The target is a MarR family DNA-binding transcriptional regulator from Corynebacterium spheniscorum. The site comprises a helix near its C-terminus, the proline-rich tail that follows, and a patch of helix and loop from earlier in the chain.

Target sequence: MWCIVSENKDLPIVSSELRSVLRQGSYVMRLLDHGDSLLTTRNLATLNTLANRPLSVSWIARINGFTQAAASQLVNRLEADGLVMRRTDPQDRRGVLVEVTPKGHESRLIEAQRRNSALKEYLQDLNDEELHKLREALPLLNRVFSACIAEWTPPEMVPPAAPDNY

The binder is a nanobody, starting from this sequence: QVQLQESGGGLVQAGGSLRLSCAASGSIFNAAILGWYRQAPGKQRELVAVINRRSTSYADSVKGRFTISRDNAKNTVYLQMDSLRPEDTAVYYCNALLVTDNFEDYWGQGTQVTVSS

Predicted complex (target, then binder):
Amino acid sequence: MWCIVSENKDLPIVSSELRSVLRQGSYVMRLLDHGDSLLTTRNLATLNTLANRPLSVSWIARINGFTQAAASQLVNRLEADGLVMRRTDPQDRRGVLVEVTPKGHESRLIEAQRRNSALKEYLQDLNDEELHKLREALPLLNRVFSACIAEWTPPEMVPPAAPDNY
Amino acid sequence: QVQLQESGGGLVQAGGSLRLSCAASGSIFNAAILGWYRQAPGKQRELVAVINRRSTSYADSVKGRFTISRDNAKNTVYLQMDSLRPEDTAVYYCNALLVTDNFEDYWGQGTQVTVSS
Repeated sequence: MWCIVSENKDLPIVSSELRSVLRQGSYVMRLLDHGDSLLTTRNLATLNTLANRPLSVSWIARINGFTQAAASQLVNRLEADGLVMRRTDPQDRRGVLVEVTPKGHESRLIEAQRRNSALKEYLQDLNDEELHKLREALPLLNRVFSACIAEWTPPEMVPPAAPDNY
Repeated sequence: QVQLQESGGGLVQAGGSLRLSCAASGSIFNAAILGWYRQAPGKQRELVAVINRRSTSYADSVKGRFTISRDNAKNTVYLQMDSLRPEDTAVYYCNALLVTDNFEDYWGQGTQVTVSS
């Protein structure tokens, strides 16, 4: 038993606790879909995917793991609500791109603020030191998650960058 | 401030080769999906190649001629361009895609590649 402490002893604990926290977080987000929600988690995720670039229905389906039919139905509903619009792809005359409207951007930001306010109700029981510790930890988690997403996202599933001047 | 810096562009005759380099900050290199785009005069910027830790993807126009690679020790992405053609003439941009709530693109300043006939 040569190098029992060669690994950081906290790594298994943090990995396990992080997985548990993420599972609980997913459940909290689903519960927030009830009540006064303007957008479901699914609709908000779709608008966020489109926030910086227009995409085809096919790309929306791929990125979100939807069928073509499910993505088309979701886009139809968002369009009927004035949150997205379809337009001709300037680089493919037969192609159609989905773009977030000004109302859609406003709706995604309002819903984000609503969810932030709901989370604040639960965070308010933390003291200042505990809240400060969380604030310091979040950039570390973002770095870990971004690395995971970068590794697991196949290169052929990367959506096209925004057009010039978009 | 500067998170991506391209180098290695220049003038080359058709049929020649160039290797482009993109130095990235360690934080971007490890957290983002990396790639190369190019923009010819009067055209839209187009994807050339993408690399993650496990695999690569190429635009059809460059398959078999261009090779994207990475050196993790140097936080550097390369684009080896062989059998260059005049239509490969463009500004080449290093790109990093960071996925959070949104898709966020980060761009280098670009390096000019000119292929003479």

All structures are computed, and calculation rather than experiment decides whether a substitution helps, harms or leaves binding unchanged. Numbering is sequential along each chain, not by an antibody scheme.

In the starting model, the binder's CDR1 lies against the helix, CDR2 covers target E151 to P155, and CDR3 reaches the loop at target N52 and R53. Framework residues hold the tail at target A161 and D164. The binder has its own N52 and R53, both in CDR2. Each design alters the binder and is compared with the incumbent, the best design so far.

The first design combines I33M in CDR1 with V99T in CDR3 and scores below the start. Originally, I33 rests on target A150, T153 and V158, and V99 on target I149. The variant cannot be placed reliably, but flexible methionine or polar threonine may suit this largely nonpolar surface less well.

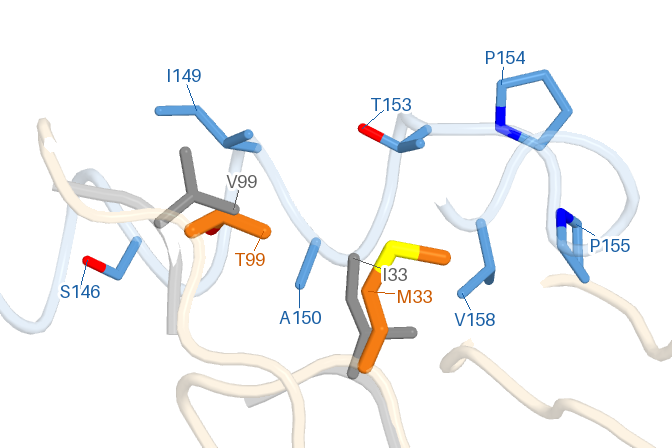
I33M and V99T near target I149, A150, T153 and V158, with old side chains gray, new ones orange and target residues blue. Only one of the repeated predictions is pictured each time, with dashes for its possible hydrogen bonds; the description keeps to bonds found in a majority of the models.

R54N with D105R is strongly disfavored by the calculation. Both original residues form salt bridges, R54 with target E151 and D105 with target R53. No dependable pose emerges, though an arginine at 105 would plausibly repel the target arginine that the aspartate attracts.

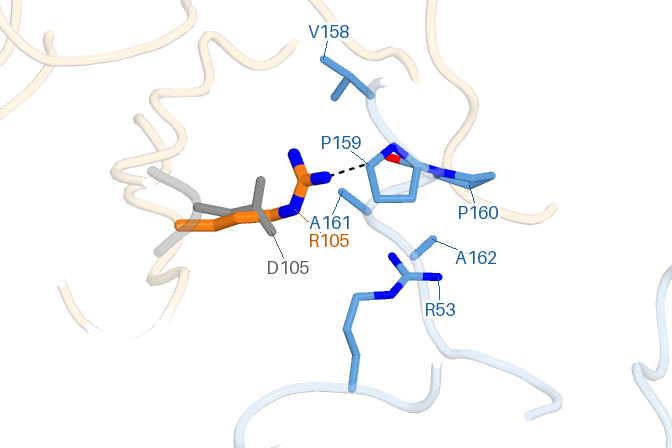
D105R beside target R53 and the tail from V158 to A162.

Pairing R53Y with D101F gives a score far below the incumbent. Binder R53 lies against target E151, while D101 in CDR3 only grazes target N48. Two charged residues become bulky aromatics, but without a trustworthy structure the contacts do not explain the drop.

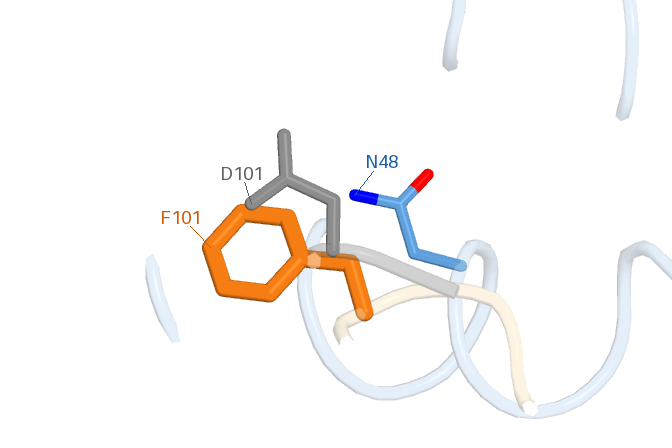
D101F beside target N48.

S55R with N102Y scores about level with the incumbent, which stays. R55 keeps serine's contact with target P155 and adds a salt bridge to target E156. Y102 settles against target N48, which asparagine only brushes. However, binder Y37 loses its hydrogen bond to the target A161 backbone, perhaps offsetting these gains.

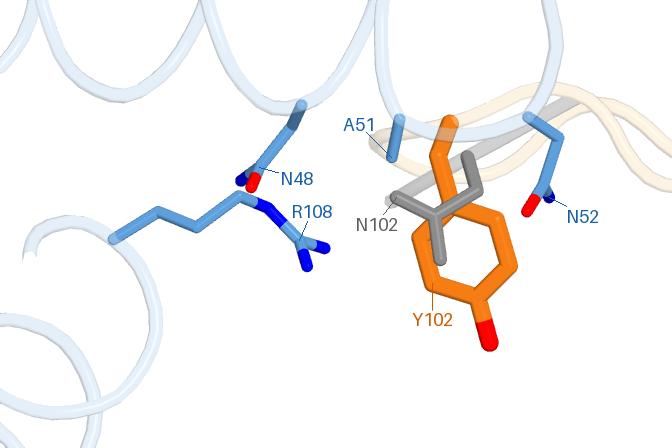
N102Y among target N48, A51, N52 and R108.

The CDR1 substitutions A31L and A32N are disfavored together. Both alanines sit lightly on the target helix, A31 near S146, A147 and A150, and A32 near A150. Larger side chains might disturb that fit, but their placement is too uncertain to tell.

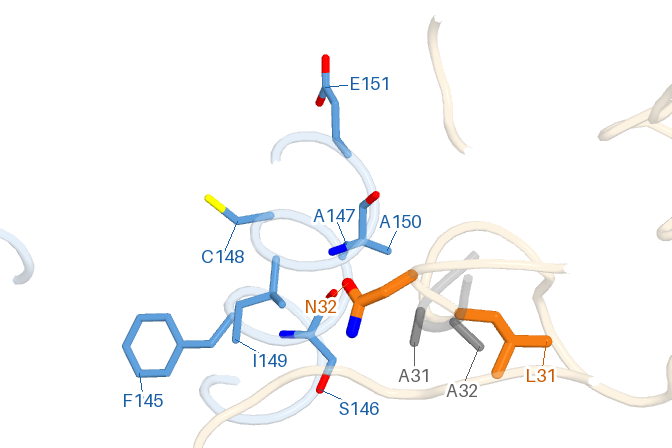
A31L and A32N, laid onto the earlier design's pose, beside target S146, A147 and A150.

A31T with F103I leaves the score essentially unchanged and is not kept. T31 comes closer than alanine to target R143 and S146. I103 retains the backbone hydrogen bond to target N52 and packing against target R53 and I63, but gives up target T49 and P159. Binder D105 gains a hydrogen bond to the target A162 backbone. The aromatic ring at 103 appears dispensable.

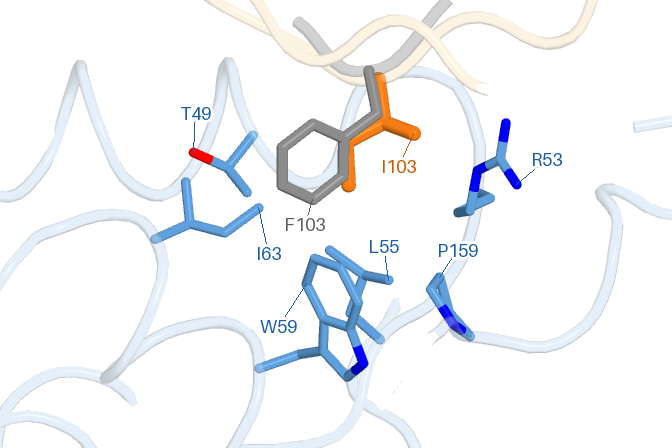
F103I among target T49, R53, I63 and P159.

In CDR2, R53H with R54Y also roughly ties with the incumbent and is set aside. Histidine preserves the packing against target E151, whereas tyrosine loses the salt bridge and hardly reaches that glutamate. The bridge therefore seems nonessential, which points toward D105R as the larger problem in the earlier R54N pair.

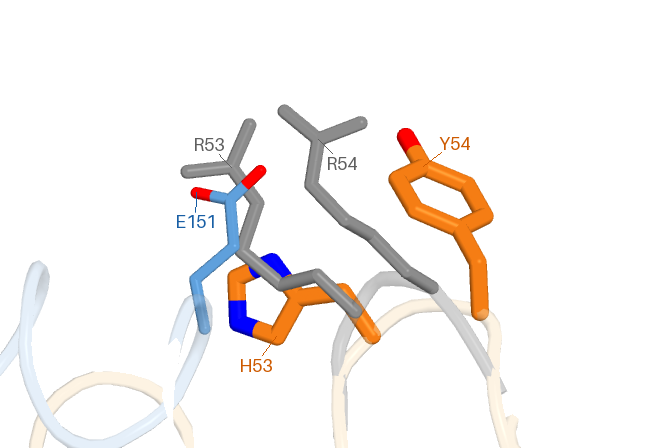
R53H and R54Y beside target E151.

N52D with R54K scores far below the incumbent. Binder N52 hydrogen-bonds to the backbone of target E151 and T153 and lies against P155. The variant has no reliable pose. Since lysine preserves the charge at 54, the likelier cause is aspartate, which lacks asparagine's donor group and brings negative charge near target E151.

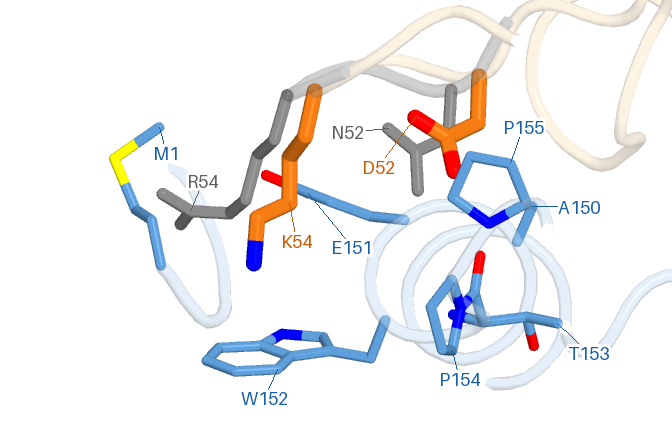
N52D and R54K beside the target stretch from A150 to P155.

L97K and D105S, both in CDR3, are heavily disfavored, and their new contacts cannot be assigned. L97 skims target R53, V158 and P159, so lysine would put a positive charge near an arginine and nonpolar side chains. Serine removes the charge that pairs with target R53. Either could contribute.

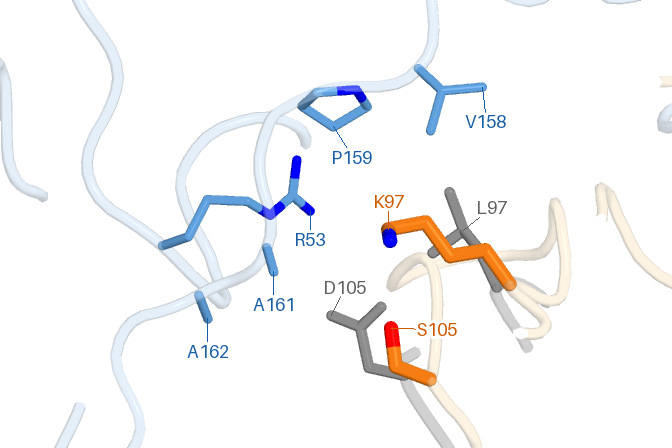
L97K and D105S near target R53, V158, P159 and A161.

S55G with F103L scores above the start and becomes the incumbent. Glycine largely gives up serine's contact with target P155. L103 keeps packing against target R53 and P159 but not T49 or I63, and its backbone now hydrogen-bonds to target R53 as well as N52. Elsewhere, binder V50 meets target V158, and binder Q44 and N52 gain hydrogen bonds to target Q91 and the A150 backbone, respectively. Smaller side chains may let the binder seat better, though neither substitution can be credited alone.

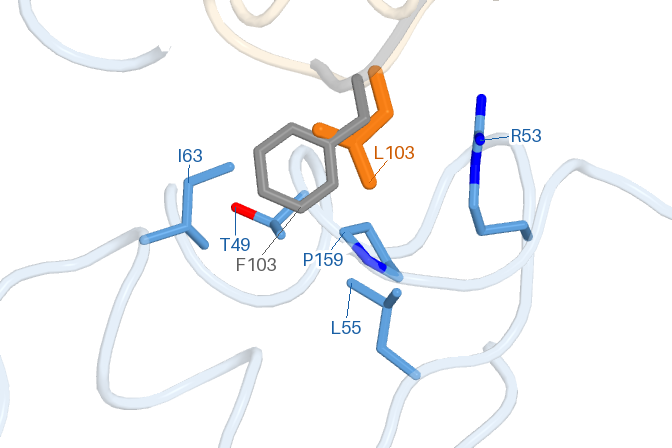
F103L among target T49, R53, L55, I63 and P159.

A31E on its own is favored by the calculation and is carried forward. Where alanine scarcely reaches the helix, glutamate packs against target R143 and S146. Its length and charge plausibly suit a neighboring arginine, although this model shows no salt bridge there. Hydrogen bonds also shift: binder R53 and R54 gain them to target E151 and W152, while binder N52 and V99 lose theirs to target E151 and S146.

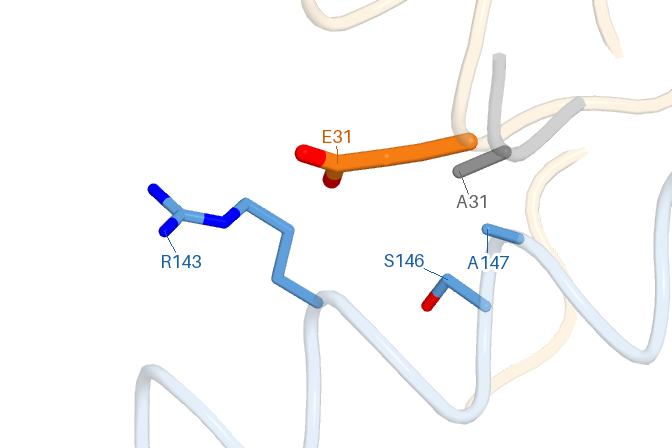
A31E beside target R143, S146 and A147.

I33L with L98Q makes no appreciable difference, so the incumbent stands. Leucine covers target A150, T153 and V158 just as isoleucine does. Position 98 has only glancing contact with target S146 before and after, which may be why a polar residue is tolerated.

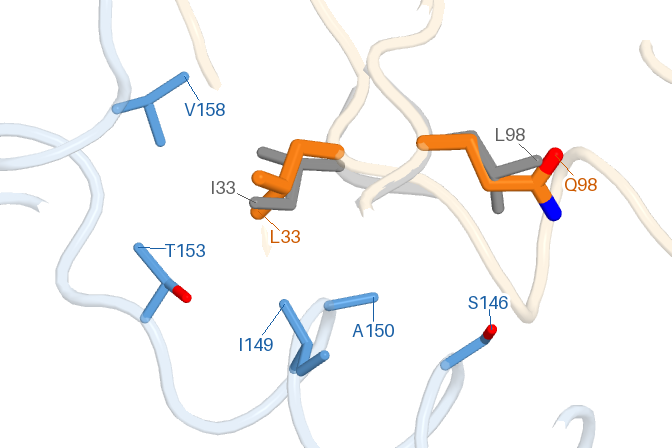
I33L and L98Q near target S146, A150, T153 and V158.

I33L alone likewise scores on a par with the incumbent and is not adopted. Contacts with target A150, T153 and V158 persist, suggesting that this patch accepts either branched hydrophobic isomer.

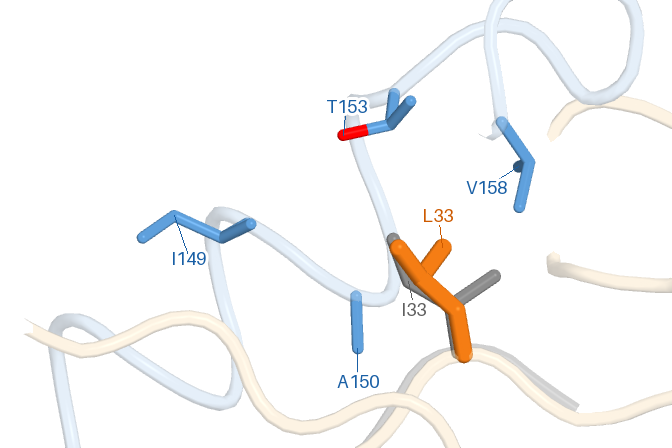
I33L among target I149, A150, T153 and V158.

A32Y with S57G scores below the incumbent. Tyrosine touches target A150 as faintly as alanine does, while glycine loses most of serine's packing against target P155. Binder N52 also leaves that proline, and binder R53 and R54 lose their recently gained hydrogen bonds. A salt bridge from binder E31 to target R143 and a restored bond from binder N52 to target E151 apparently cannot compensate for the loosened CDR2.

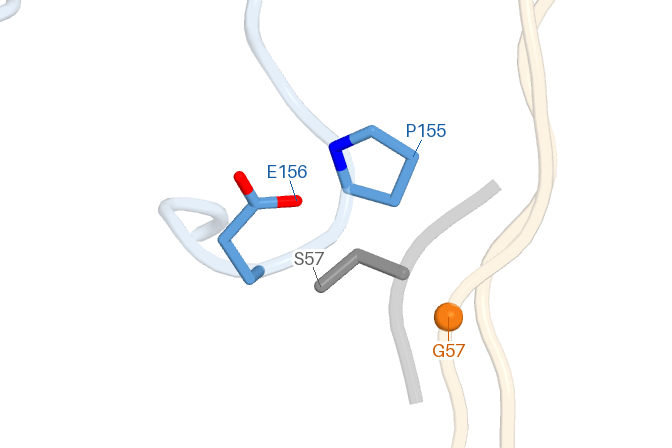
S57G beside target P155 and E156.

A32M with N102T is favored, and both pass into a new incumbent. Methionine, like alanine, only brushes target A150. Threonine packs against target N48, where asparagine makes marginal contact, while binder N52 loses its packing against target P155. The closer fit at 102 is the visible gain, but the two effects are not separated.

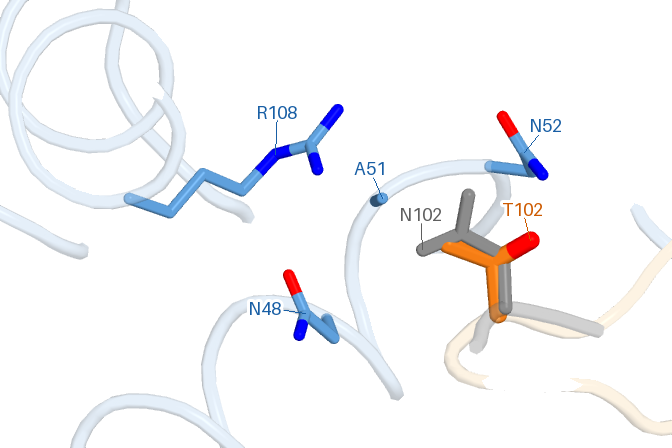
N102T among target N48, A51, N52 and R108.

With D105Y, the score falls below the incumbent's. Aspartate forms a salt bridge with target R53, touches A161 and hydrogen-bonds to the A162 backbone. Tyrosine instead lies against target R53, P160 and A161 and bonds to the backbone of P159 and P160. Among other shifts, binder R70 loses a salt bridge to target E151. Extra packing seems a poor exchange for charge pairing, consistent with both earlier designs that replace D105.

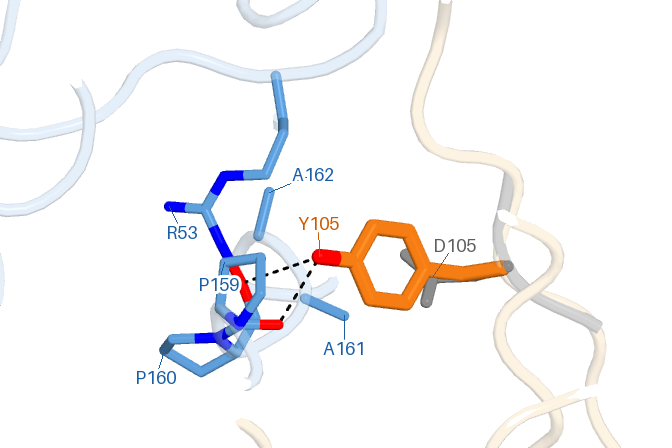
D105Y beside target R53 and the tail from P159 to A162.

The single substitution M32I is strongly disfavored. Both residues hardly touch target A150, so local contacts do not explain the result. Farther away, binder Q44 loses its hydrogen bond to the target D164 backbone, and binder N52 and R53 lose interactions with target E151. One possibility is that isoleucine, branched close to the backbone, reshapes CDR1 and shifts the binder.

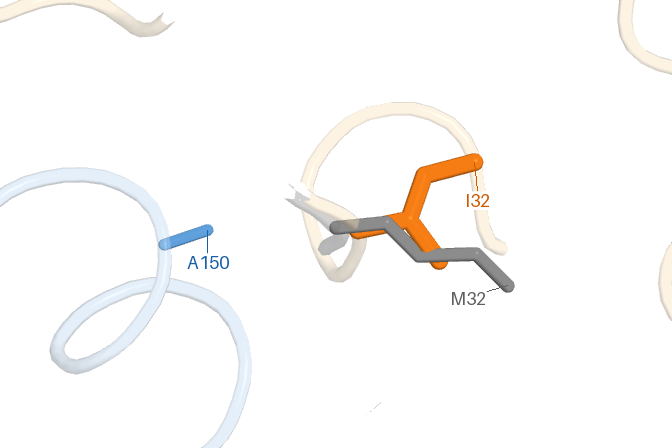
M32I beside target A150.

E31M with M32R scores below the incumbent. M31 keeps the packing against target R143 and S146, R32 remains at the fringe of target A150, and binder R53 gains a salt bridge to target E151. No lost contact accounts for the decline, though a more positive CDR1 may be less welcome near target R143.

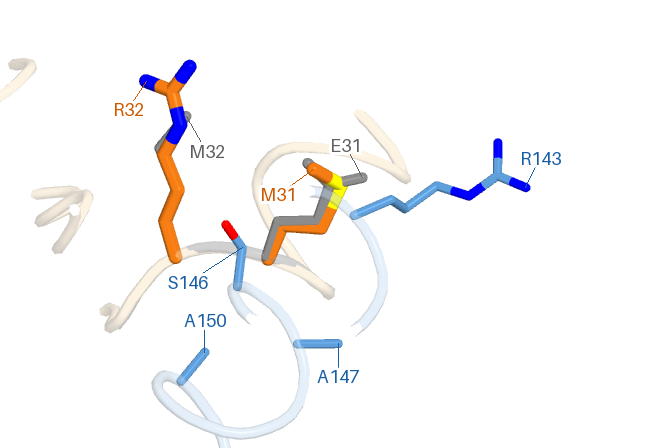
E31M and M32R beside target R143, S146, A147 and A150.

The best design overall carries A31E, A32M, S55G, N102T and F103L. It scores far above the start, and its interface is predicted with confidence.

Final sequence: QVQLQESGGGLVQAGGSLRLSCAASGSIFNEMILGWYRQAPGKQRELVAVINRRGTSYADSVKGRFTISRDNAKNTVYLQMDSLRPEDTAVYYCNALLVTDTLEDYWGQGTQVTVSS

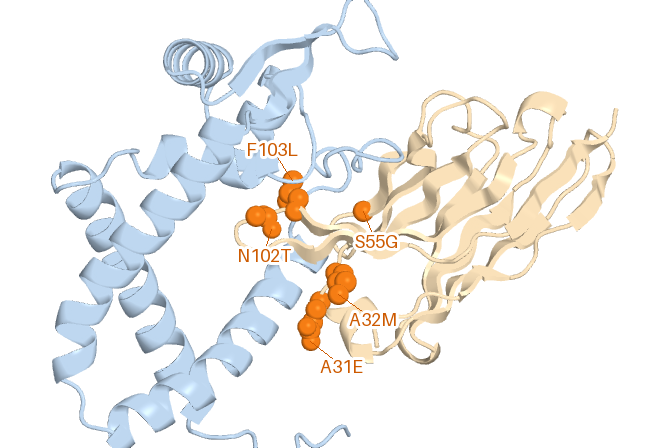
The whole final complex, with the target pale blue, the binder pale orange and side chains that differ from the start as orange spheres.

Against this target, the predictions favor acidic residues facing its arginines: binder D105 at target R53, and binder E31 near target R143. They favor a branched hydrophobic side chain at binder position 33 against target A150, T153 and V158, with V99 on target I149 and L97 and L103 on target P159. In CDR2, the preferred design keeps N52 for hydrogen bonds to the target backbone and S57 against target P155. Binder T102 on target N48 is favored too, although it, M32, G55 and L103 each enter as half of a pair. Framework Y37, Q39, Q44, R45 and W107 hold the tail in the model, and R70 pairs with target E151, but none is varied.

The predictions argue most directly against isoleucine at binder position 32 and against losing the aspartate at 105. Paired substitutions also caution against aspartate at 52, lysine at 97, aromatics at 53 and 101 together, and a more positive CDR1. An added contact is worth pursuing only if the rest of the modelled interface holds up around it.